Client: The target is a muconolactone isomerase domain-containing protein from Tannerella.

Target sequence: MTEYYLLECMIPDELPDKQFVESTKALLSFSRLMKCPCRQVQGENYWLVELPADQYAFCEAINAFEAFCPLYQIAHSLQYYPVETCPIRVK

Starting nanobody: EVQLLESGGGLVQPGGSLRLSCAASGRTDDIISMAWFRQAPGKERELVSEIIDDIYIAYADSVKGRFTISRDNSKNTLYLQMNSLKPEDTAVYYCNALSLYGRRSDEYWGQGTLVTVSS

Backbone model:
Amino acid sequence: MTEYYLLECMIPDELPDKQFVESTKALLSFSRLMKCPCRQVQGENYWLVELPADQYAFCEAINAFEAFCPLYQIAHSLQYYPVETCPIRVK
Amino acid sequence: EVQLLESGGGLVQPGGSLRLSCAASGRTDDIISMAWFRQAPGKERELVSEIIDDIYIAYADSVKGRFTISRDNSKNTLYLQMNSLKPEDTAVYYCNALSLYGRRSDEYWGQGTLVTVSS
Repeated sequence: MTEYYLLECMIPDELPDKQFVESTKALLSFSRLMKCPCRQVQGENYWLVELPADQYAFCEAINAFEAFCPLYQIAHSLQYYPVETCPIRVK
Repeated sequence: EVQLLESGGGLVQPGGSLRLSCAASGRTDDIISMAWFRQAPGKERELVSEIIDDIYIAYADSVKGRFTISRDNSKNTLYLQMNSLKPEDTAVYYCNALSLYGRRSDEYWGQGTLVTVSS
């Protein structure tokens, strides 16, 4: 069984609509810059970001997201998922 | 609701070129990103290229320098120009769009267009 570490990112519902959209676009752009795929979890304001398996890349990504998320009022927490249940992977 | 329709696939010799199109219709004003994915037989679907907010463009390493993504907002159409095609580019190519309407994000897929690269 292969597991992935995922960063769960939540964009607060209370943000004004324009800011909510800007935070969503920023998360997408930053995730691509970090080469960390992301997808929305079923629902409205939660996103999962797939973190690298390589230990150095993982630490680099975590530190980058920890600095990035507060700039756009994105809450985050580290989670892990079994690969067979991961919503990010398209088979 | 958004509908995506791919076209432009076909059979081409190695070294050839194809241009894929993806026409978006419906509530296209809410689209915040569009992408091309591909799936070769027996493999997982993989991201080929993505354009986010008309600014951010990314390519898979295997296609950099050969493929170019572009979007014509006046026609709500996404393009993928594929040059220097190789047999390993053989796959069904899918158009993908992500929309954000209010707080709700929705993902849309086309039905795919087959690209075959062989002698």

Consultant: Every structure and binding outcome here is a prediction, with no experimental measurement behind it.

Client: Numbering straight along each chain, is S105G/D106Y in the nanobody harmful or helpful to the complex?

Consultant: Helpful, by prediction, and it becomes the baseline. The starting design has no reliable placement on the target, whereas this CDR3 variant settles, with a backbone hydrogen bond from Gly105 to target Gln40. Binder Tyr106 makes no lasting contact. Glycine may let the loop approach more closely, but the replacements arrive together, so neither can take the credit.

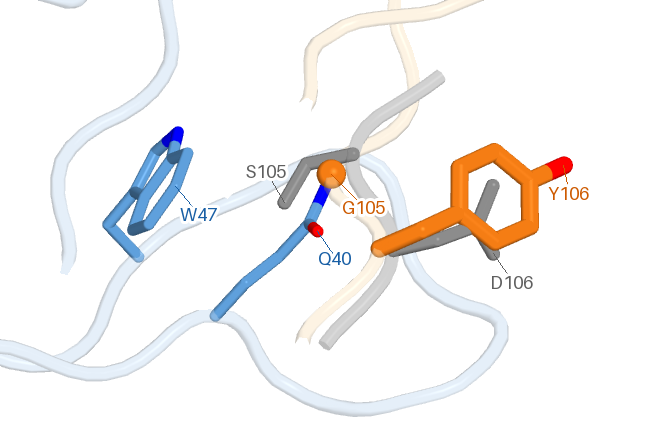
S105G/D106Y near target Gln40 and Trp47, with old side chains gray, new ones orange and target residues blue. The close-ups each come from a single predicted structure, whose polar contacts are dashed; the text counts only contacts that most of the models share.

Client: Suppose I claim that D53N binds better than the baseline. Do you agree?

Consultant: I disagree; it is predicted to bind worse. Asp53 in CDR2 rests against target Lys25 and forms a salt bridge with it. Asparagine has a similar shape without the charge, and the variant has no dependable pose. That alone doesn't establish that the position needs a charge. Asp53 stays in the baseline.

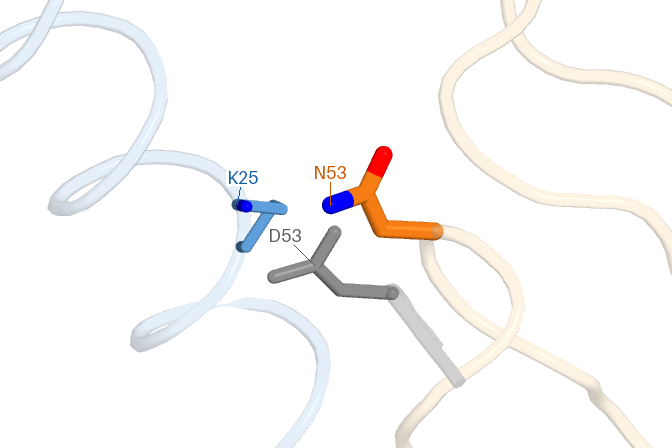
D53N beside target Lys25.

Client: Assume R103A is introduced. Is binding predicted to drop?

Consultant: Yes, it is. Arg103 in CDR3 hydrogen-bonds to the backbone of target Asp13 and Leu15, pairs with the charge of Asp17 and lies against Phe20. Alanine's methyl group offers neither the reach nor the polar groups for this, which probably explains why the placement becomes uncertain. We keep arginine.

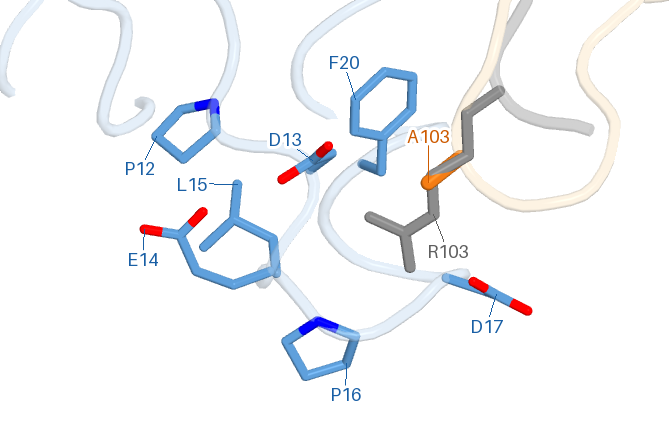
R103A beside the target stretch from Pro12 to Asp17, and Phe20.

Client: Tighter or looser binding after L100I?

Consultant: Neither, really, in the prediction. Leu100 in CDR3 touches target Val21 and Thr24, and isoleucine adds Phe20. Elsewhere, binder Ile52 loses target Ser29, and binder Lys64 comes near the like charge of target Lys35. These small shifts may cancel out, and the baseline is unchanged.

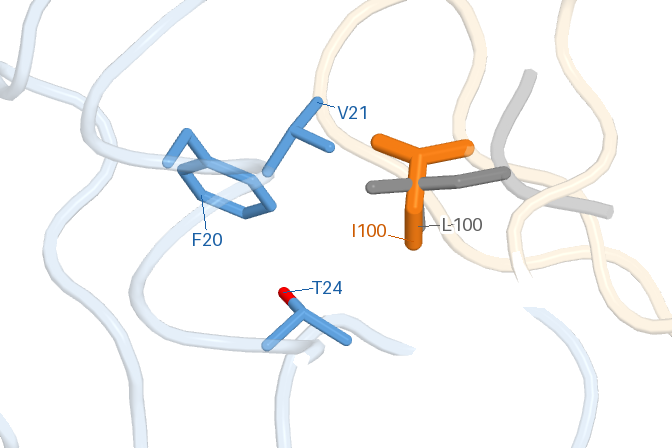
L100I with target Phe20, Val21 and Thr24.

Client: Does I52Y help or harm the complex?

Consultant: It is predicted to harm it. Ile52 in CDR2 nestles against Lys25, Leu28 and Ser29 on a target helix. With tyrosine, no convincing arrangement emerges, suggesting that a long aromatic side chain fits this spot poorly. Isoleucine stays.

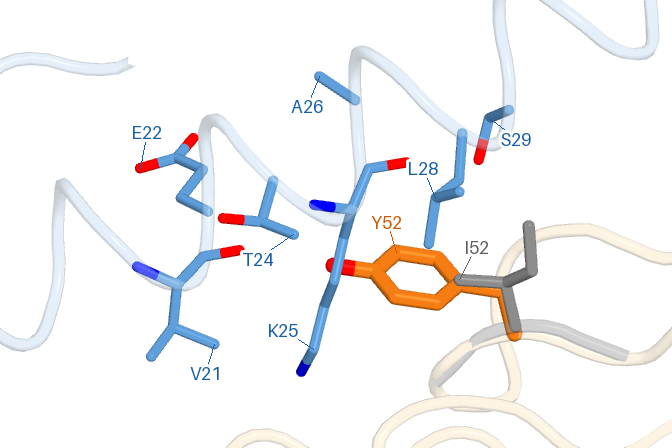
I52Y laid onto the baseline pose, near target Lys25, Leu28 and Ser29.

Client: My claim is that D53I improves on the baseline. Agree or disagree?

Consultant: Agree, it is expected to bind better, and it becomes the baseline. The salt bridge to target Lys25 gives way to a backbone hydrogen bond with the same residue. Binder Ile55 now leans on that lysine, and binder Gly105 gains a backbone bond to target Gly43, although binder Leu98 loses target Leu28. So the charge at 53 is dispensable. Isoleucine may seat the loop in a way that asparagine doesn't.

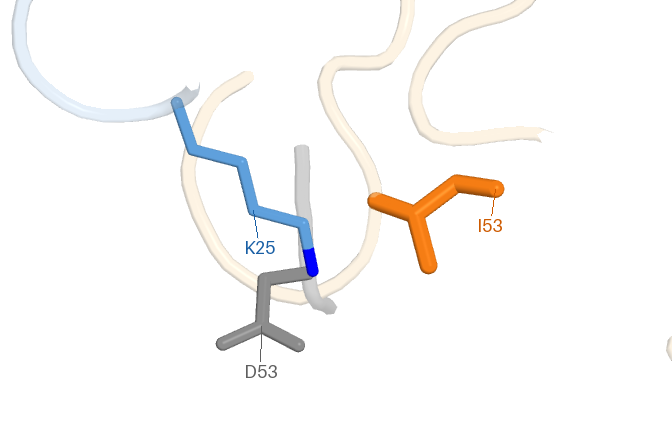
D53I beside target Lys25.

Client: If R103Y goes in, should we expect binding to fall?

Consultant: Yes, the predicted fall is steep, and the nanobody has no settled position. Tyrosine could in principle lie against target Phe20, but it cannot reproduce arginine's salt bridge to target Asp17 and is ill suited to bonding with the backbone at both Asp13 and Leu15. Bulk alone seems insufficient, so Arg103 remains.

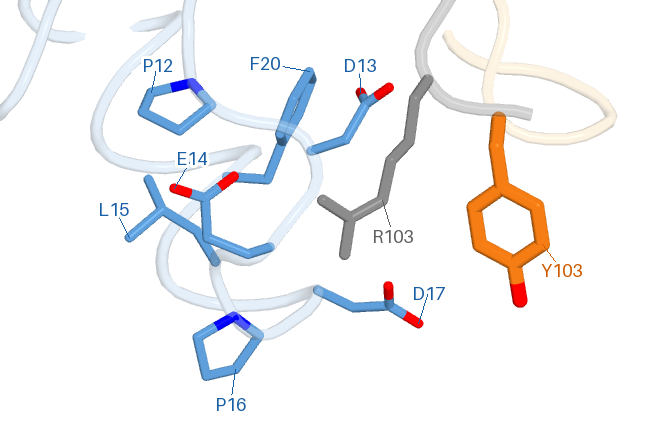
R103Y laid onto the baseline pose, near target Asp13, Leu15, Asp17 and Phe20.

Client: Does Y56N make binding tighter or looser?

Consultant: Neither; computed binding is about level. Tyr56 in CDR2 covers target Ser29, Arg32 and Leu33, while the smaller asparagine hydrogen-bonds to Ser29. Binder Leu47 and Leu98 also pick up target Arg32 and Leu28, respectively, perhaps making up for the missing ring. The replacement isn't carried forward.

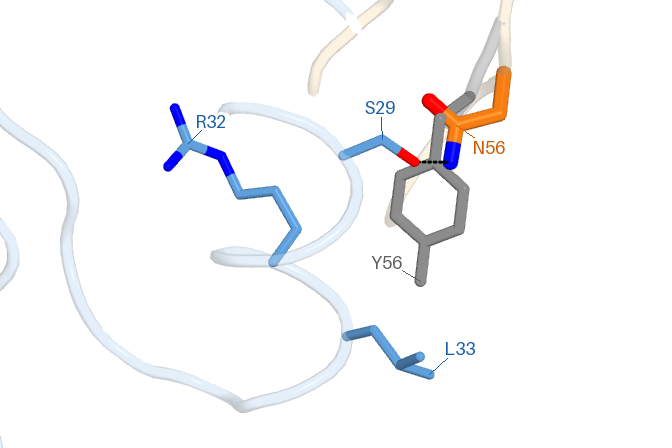
Y56N with target Ser29, Arg32 and Leu33.

Client: Is N96W harmful or helpful?

Consultant: Roughly neutral, as modelled. Asn96 in CDR3 only grazes target Arg39, and tryptophan finds no consistent partner despite its size. The backbone bond between binder Gly105 and target Gly43 disappears without an evident cost. Position 96 appears peripheral, and we keep asparagine.

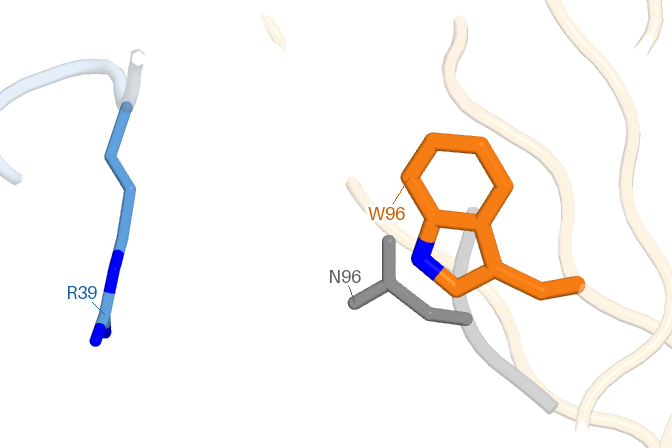
N96W near target Arg39.

Client: Say I call R103M/G105R a better binder than the baseline. Would you agree?

Consultant: No, predicted binding is far worse, with no trustworthy pose. Methionine lacks the charge and hydrogen-bond donors that Arg103 offers the target. Gly105 bonds through its backbone to target Gln40, Gly43 and Glu44, a close approach that arginine might obstruct. The blame can't be divided between the two, and neither is kept.

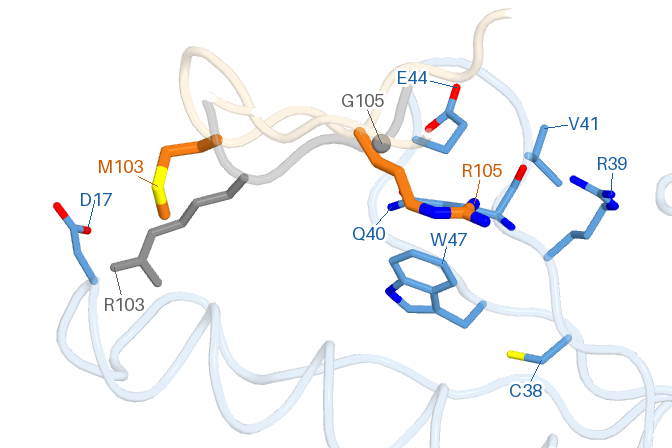
R103M/G105R laid onto the baseline pose, near target Asp17, Gln40, Glu44 and Trp47.

Client: Assume we introduce L98R. Does predicted binding drop?

Consultant: No, it rises greatly, making this the baseline. Leu98 in CDR3 touches target Trp47; arginine instead lies along target Leu28 and hydrogen-bonds to the backbone of Cys38. Binder Ile32, Leu47 and Leu100 gain contact with target Leu28, Arg32 and Trp47, respectively. There are apparent costs, since the new arginine sits near positively charged target Arg32, and binder Glu107 loses its salt bridge to target Arg39. The added packing and hydrogen bond seem to outweigh both.

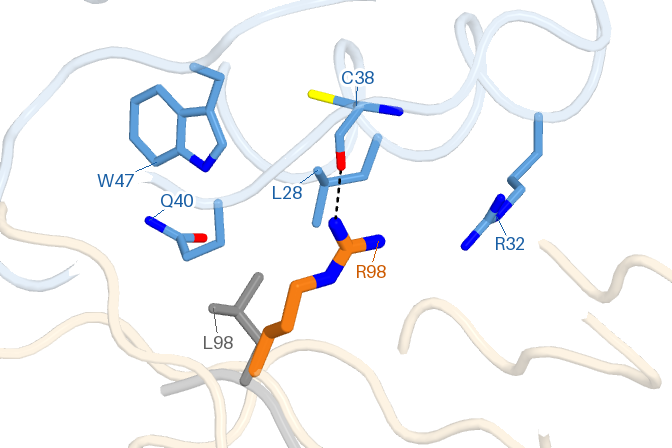
L98R among target Leu28, Arg32, Cys38, Gln40 and Trp47.

Client: Tighter or looser with E50F?

Consultant: Much looser, by prediction. Glu50 in CDR2 forms a salt bridge with target Arg32, and with phenylalanine no clear binding mode remains. The acid may also ease the repulsion between that target arginine and binder Arg98, which an uncharged ring would do poorly. Glu50 stays.

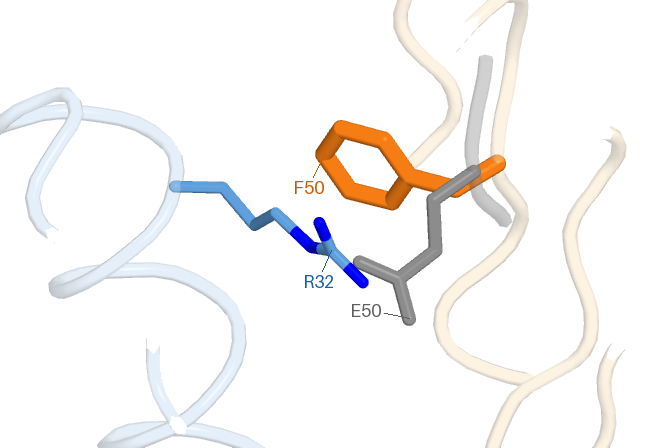
E50F beside target Arg32.

Client: Would E50Y/I55S help the complex or harm it?

Consultant: The prediction is severe harm, and the pose becomes unreliable. Tyrosine removes the charge pairing with target Arg32, while serine shortens the CDR2 side chain that rests on target Lys25. Losing Glu50 could be enough, judging from E50F, but serine's share is unknown. Both are set aside.

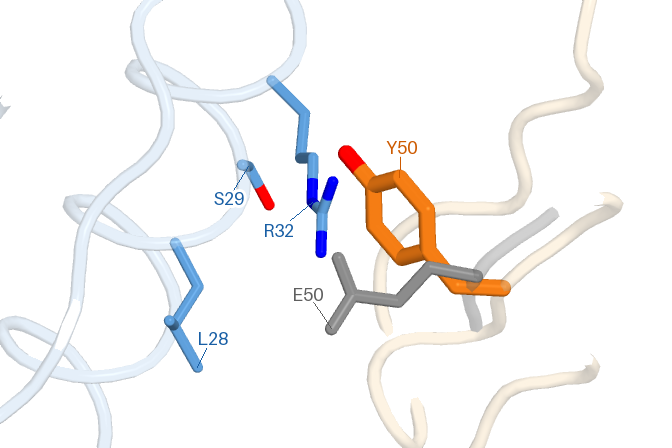
The E50Y replacement with target Leu28, Ser29 and Arg32.

Client: Here is a claim: L100Y binds better than the baseline. Agree?

Consultant: Disagree; it is computed to bind far worse. Binder Leu100 now sits among target Phe20, Val21, Thr24 and Trp47, a largely hydrophobic patch. Tyrosine's ring and hydroxyl are probably too large or too polar for it, and the variant can't be placed with confidence. The baseline stands.

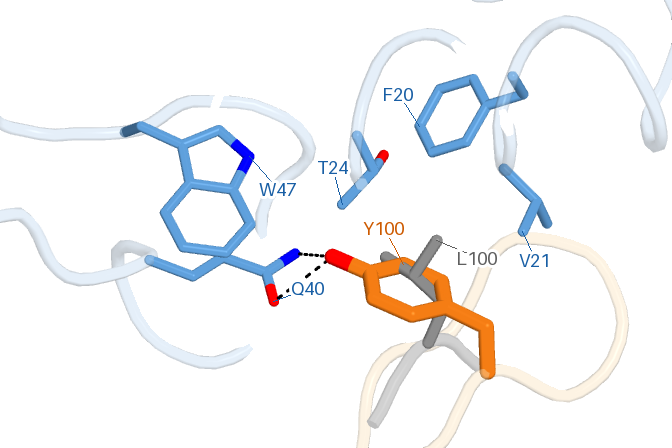
L100Y among target Phe20, Val21, Thr24, Gln40 and Trp47.

Client: With I52L in place, is binding expected to drop?

Consultant: Yes, sharply, so Ile52 stays. Its packing against target Lys25, Leu28 and Ser29 gives way to an uncertain pose. Leucine has the same size and similar hydrophobicity but branches farther from the backbone. Together with I52Y, this suggests that the position depends on exact shape.

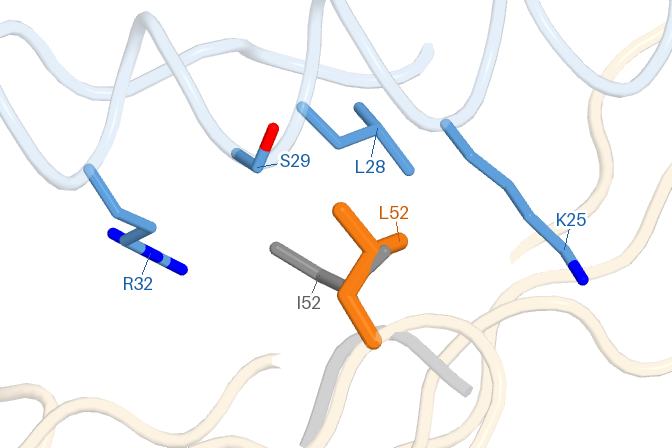
I52L laid onto the baseline pose, with target Lys25, Leu28, Ser29 and Arg32.

Client: Is binding tighter or looser after I55R?

Consultant: Tighter, as predicted, and this becomes the baseline. Binder Ile55 touches only target Lys25. Arginine keeps that contact, extends over target Ala26 and Ser29, forms a salt bridge with Glu22 and hydrogen-bonds to Tyr72. Its long stem apparently preserves the packing while its charged tip reaches new polar partners.

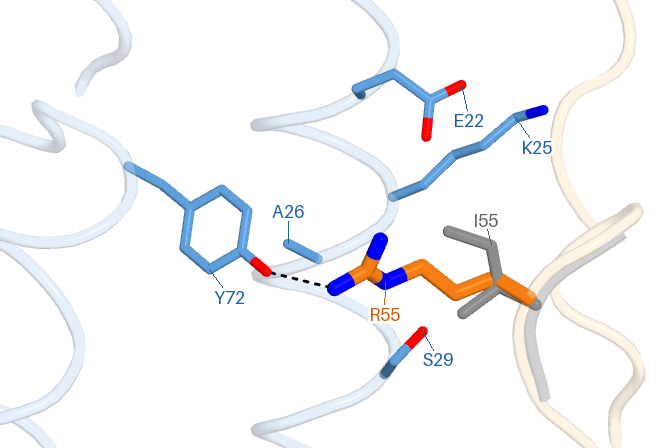
I55R with target Glu22, Lys25, Ala26, Ser29 and Tyr72.

Client: On this baseline, is L100I harmful or helpful?

Consultant: Helpful, the prediction says, and it is kept. Isoleucine touches the same target residues as leucine: Phe20, Val21, Thr24 and Trp47. Binder Arg104 gains a salt bridge to target Asp13, while binder Ile32 loses target Leu28. The local contacts don't explain the gain, though a subtle shift of CDR3 might. Since the same replacement is neutral on the earlier baseline, its value seems to depend on the surrounding sequence.

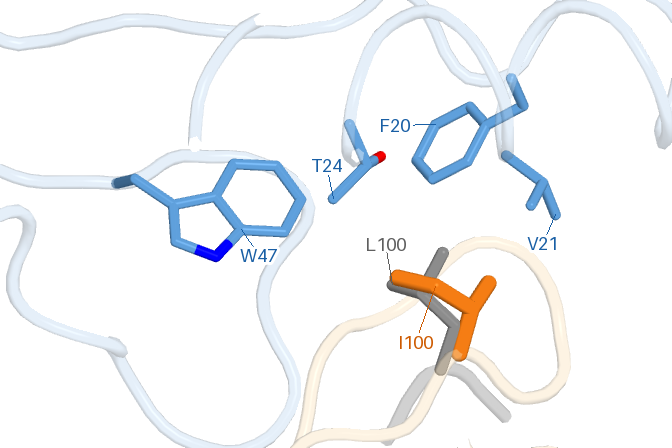
L100I among target Phe20, Val21, Thr24 and Trp47.

Client: Which design comes out best overall?

Consultant: The one carrying D53I/I55R/L98R/L100I/S105G/D106Y. It has a confidently modelled interface and is predicted to bind far better than the start.

Its sequence: EVQLLESGGGLVQPGGSLRLSCAASGRTDDIISMAWFRQAPGKERELVSEIIIDRYIAYADSVKGRFTISRDNSKNTLYLQMNSLKPEDTAVYYCNARSIYGRRGYEYWGQGTLVTVSS

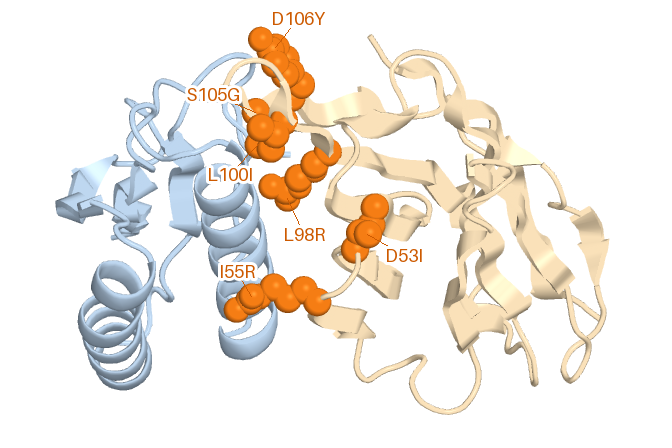
The whole final complex, with the target pale blue, the binder pale orange and side chains that differ from the start as orange spheres.

Client: What does this target want from a binder?

Consultant: The predictions favor closely fitted aliphatic side chains against the target's helical face, with binder Ile52 on Lys25 and Leu28, and binder Ile100 in the patch around Phe20 and Trp47. They also favor isoleucine at 53, where the contact runs through the backbone.

Around that packing, they favor charged side chains with specific partners: binder Glu50 for target Arg32, Arg55 for target Glu22 and Tyr72, Arg98 for the target backbone at Cys38, and Arg103 for target Asp17 and the neighboring backbone. Binder Arg104 pairs with target Asp13, and Gly105 bonds to the target loop from Gln40 to Glu44, though neither is tested alone. Binder positions 56 and 96 tolerate the replacements tried, without benefit.

The predictions argue against aromatic rings at binder positions 50, 52, 100 and 103, against giving up the charge of Glu50 or Arg103, and against treating leucine and isoleucine as interchangeable.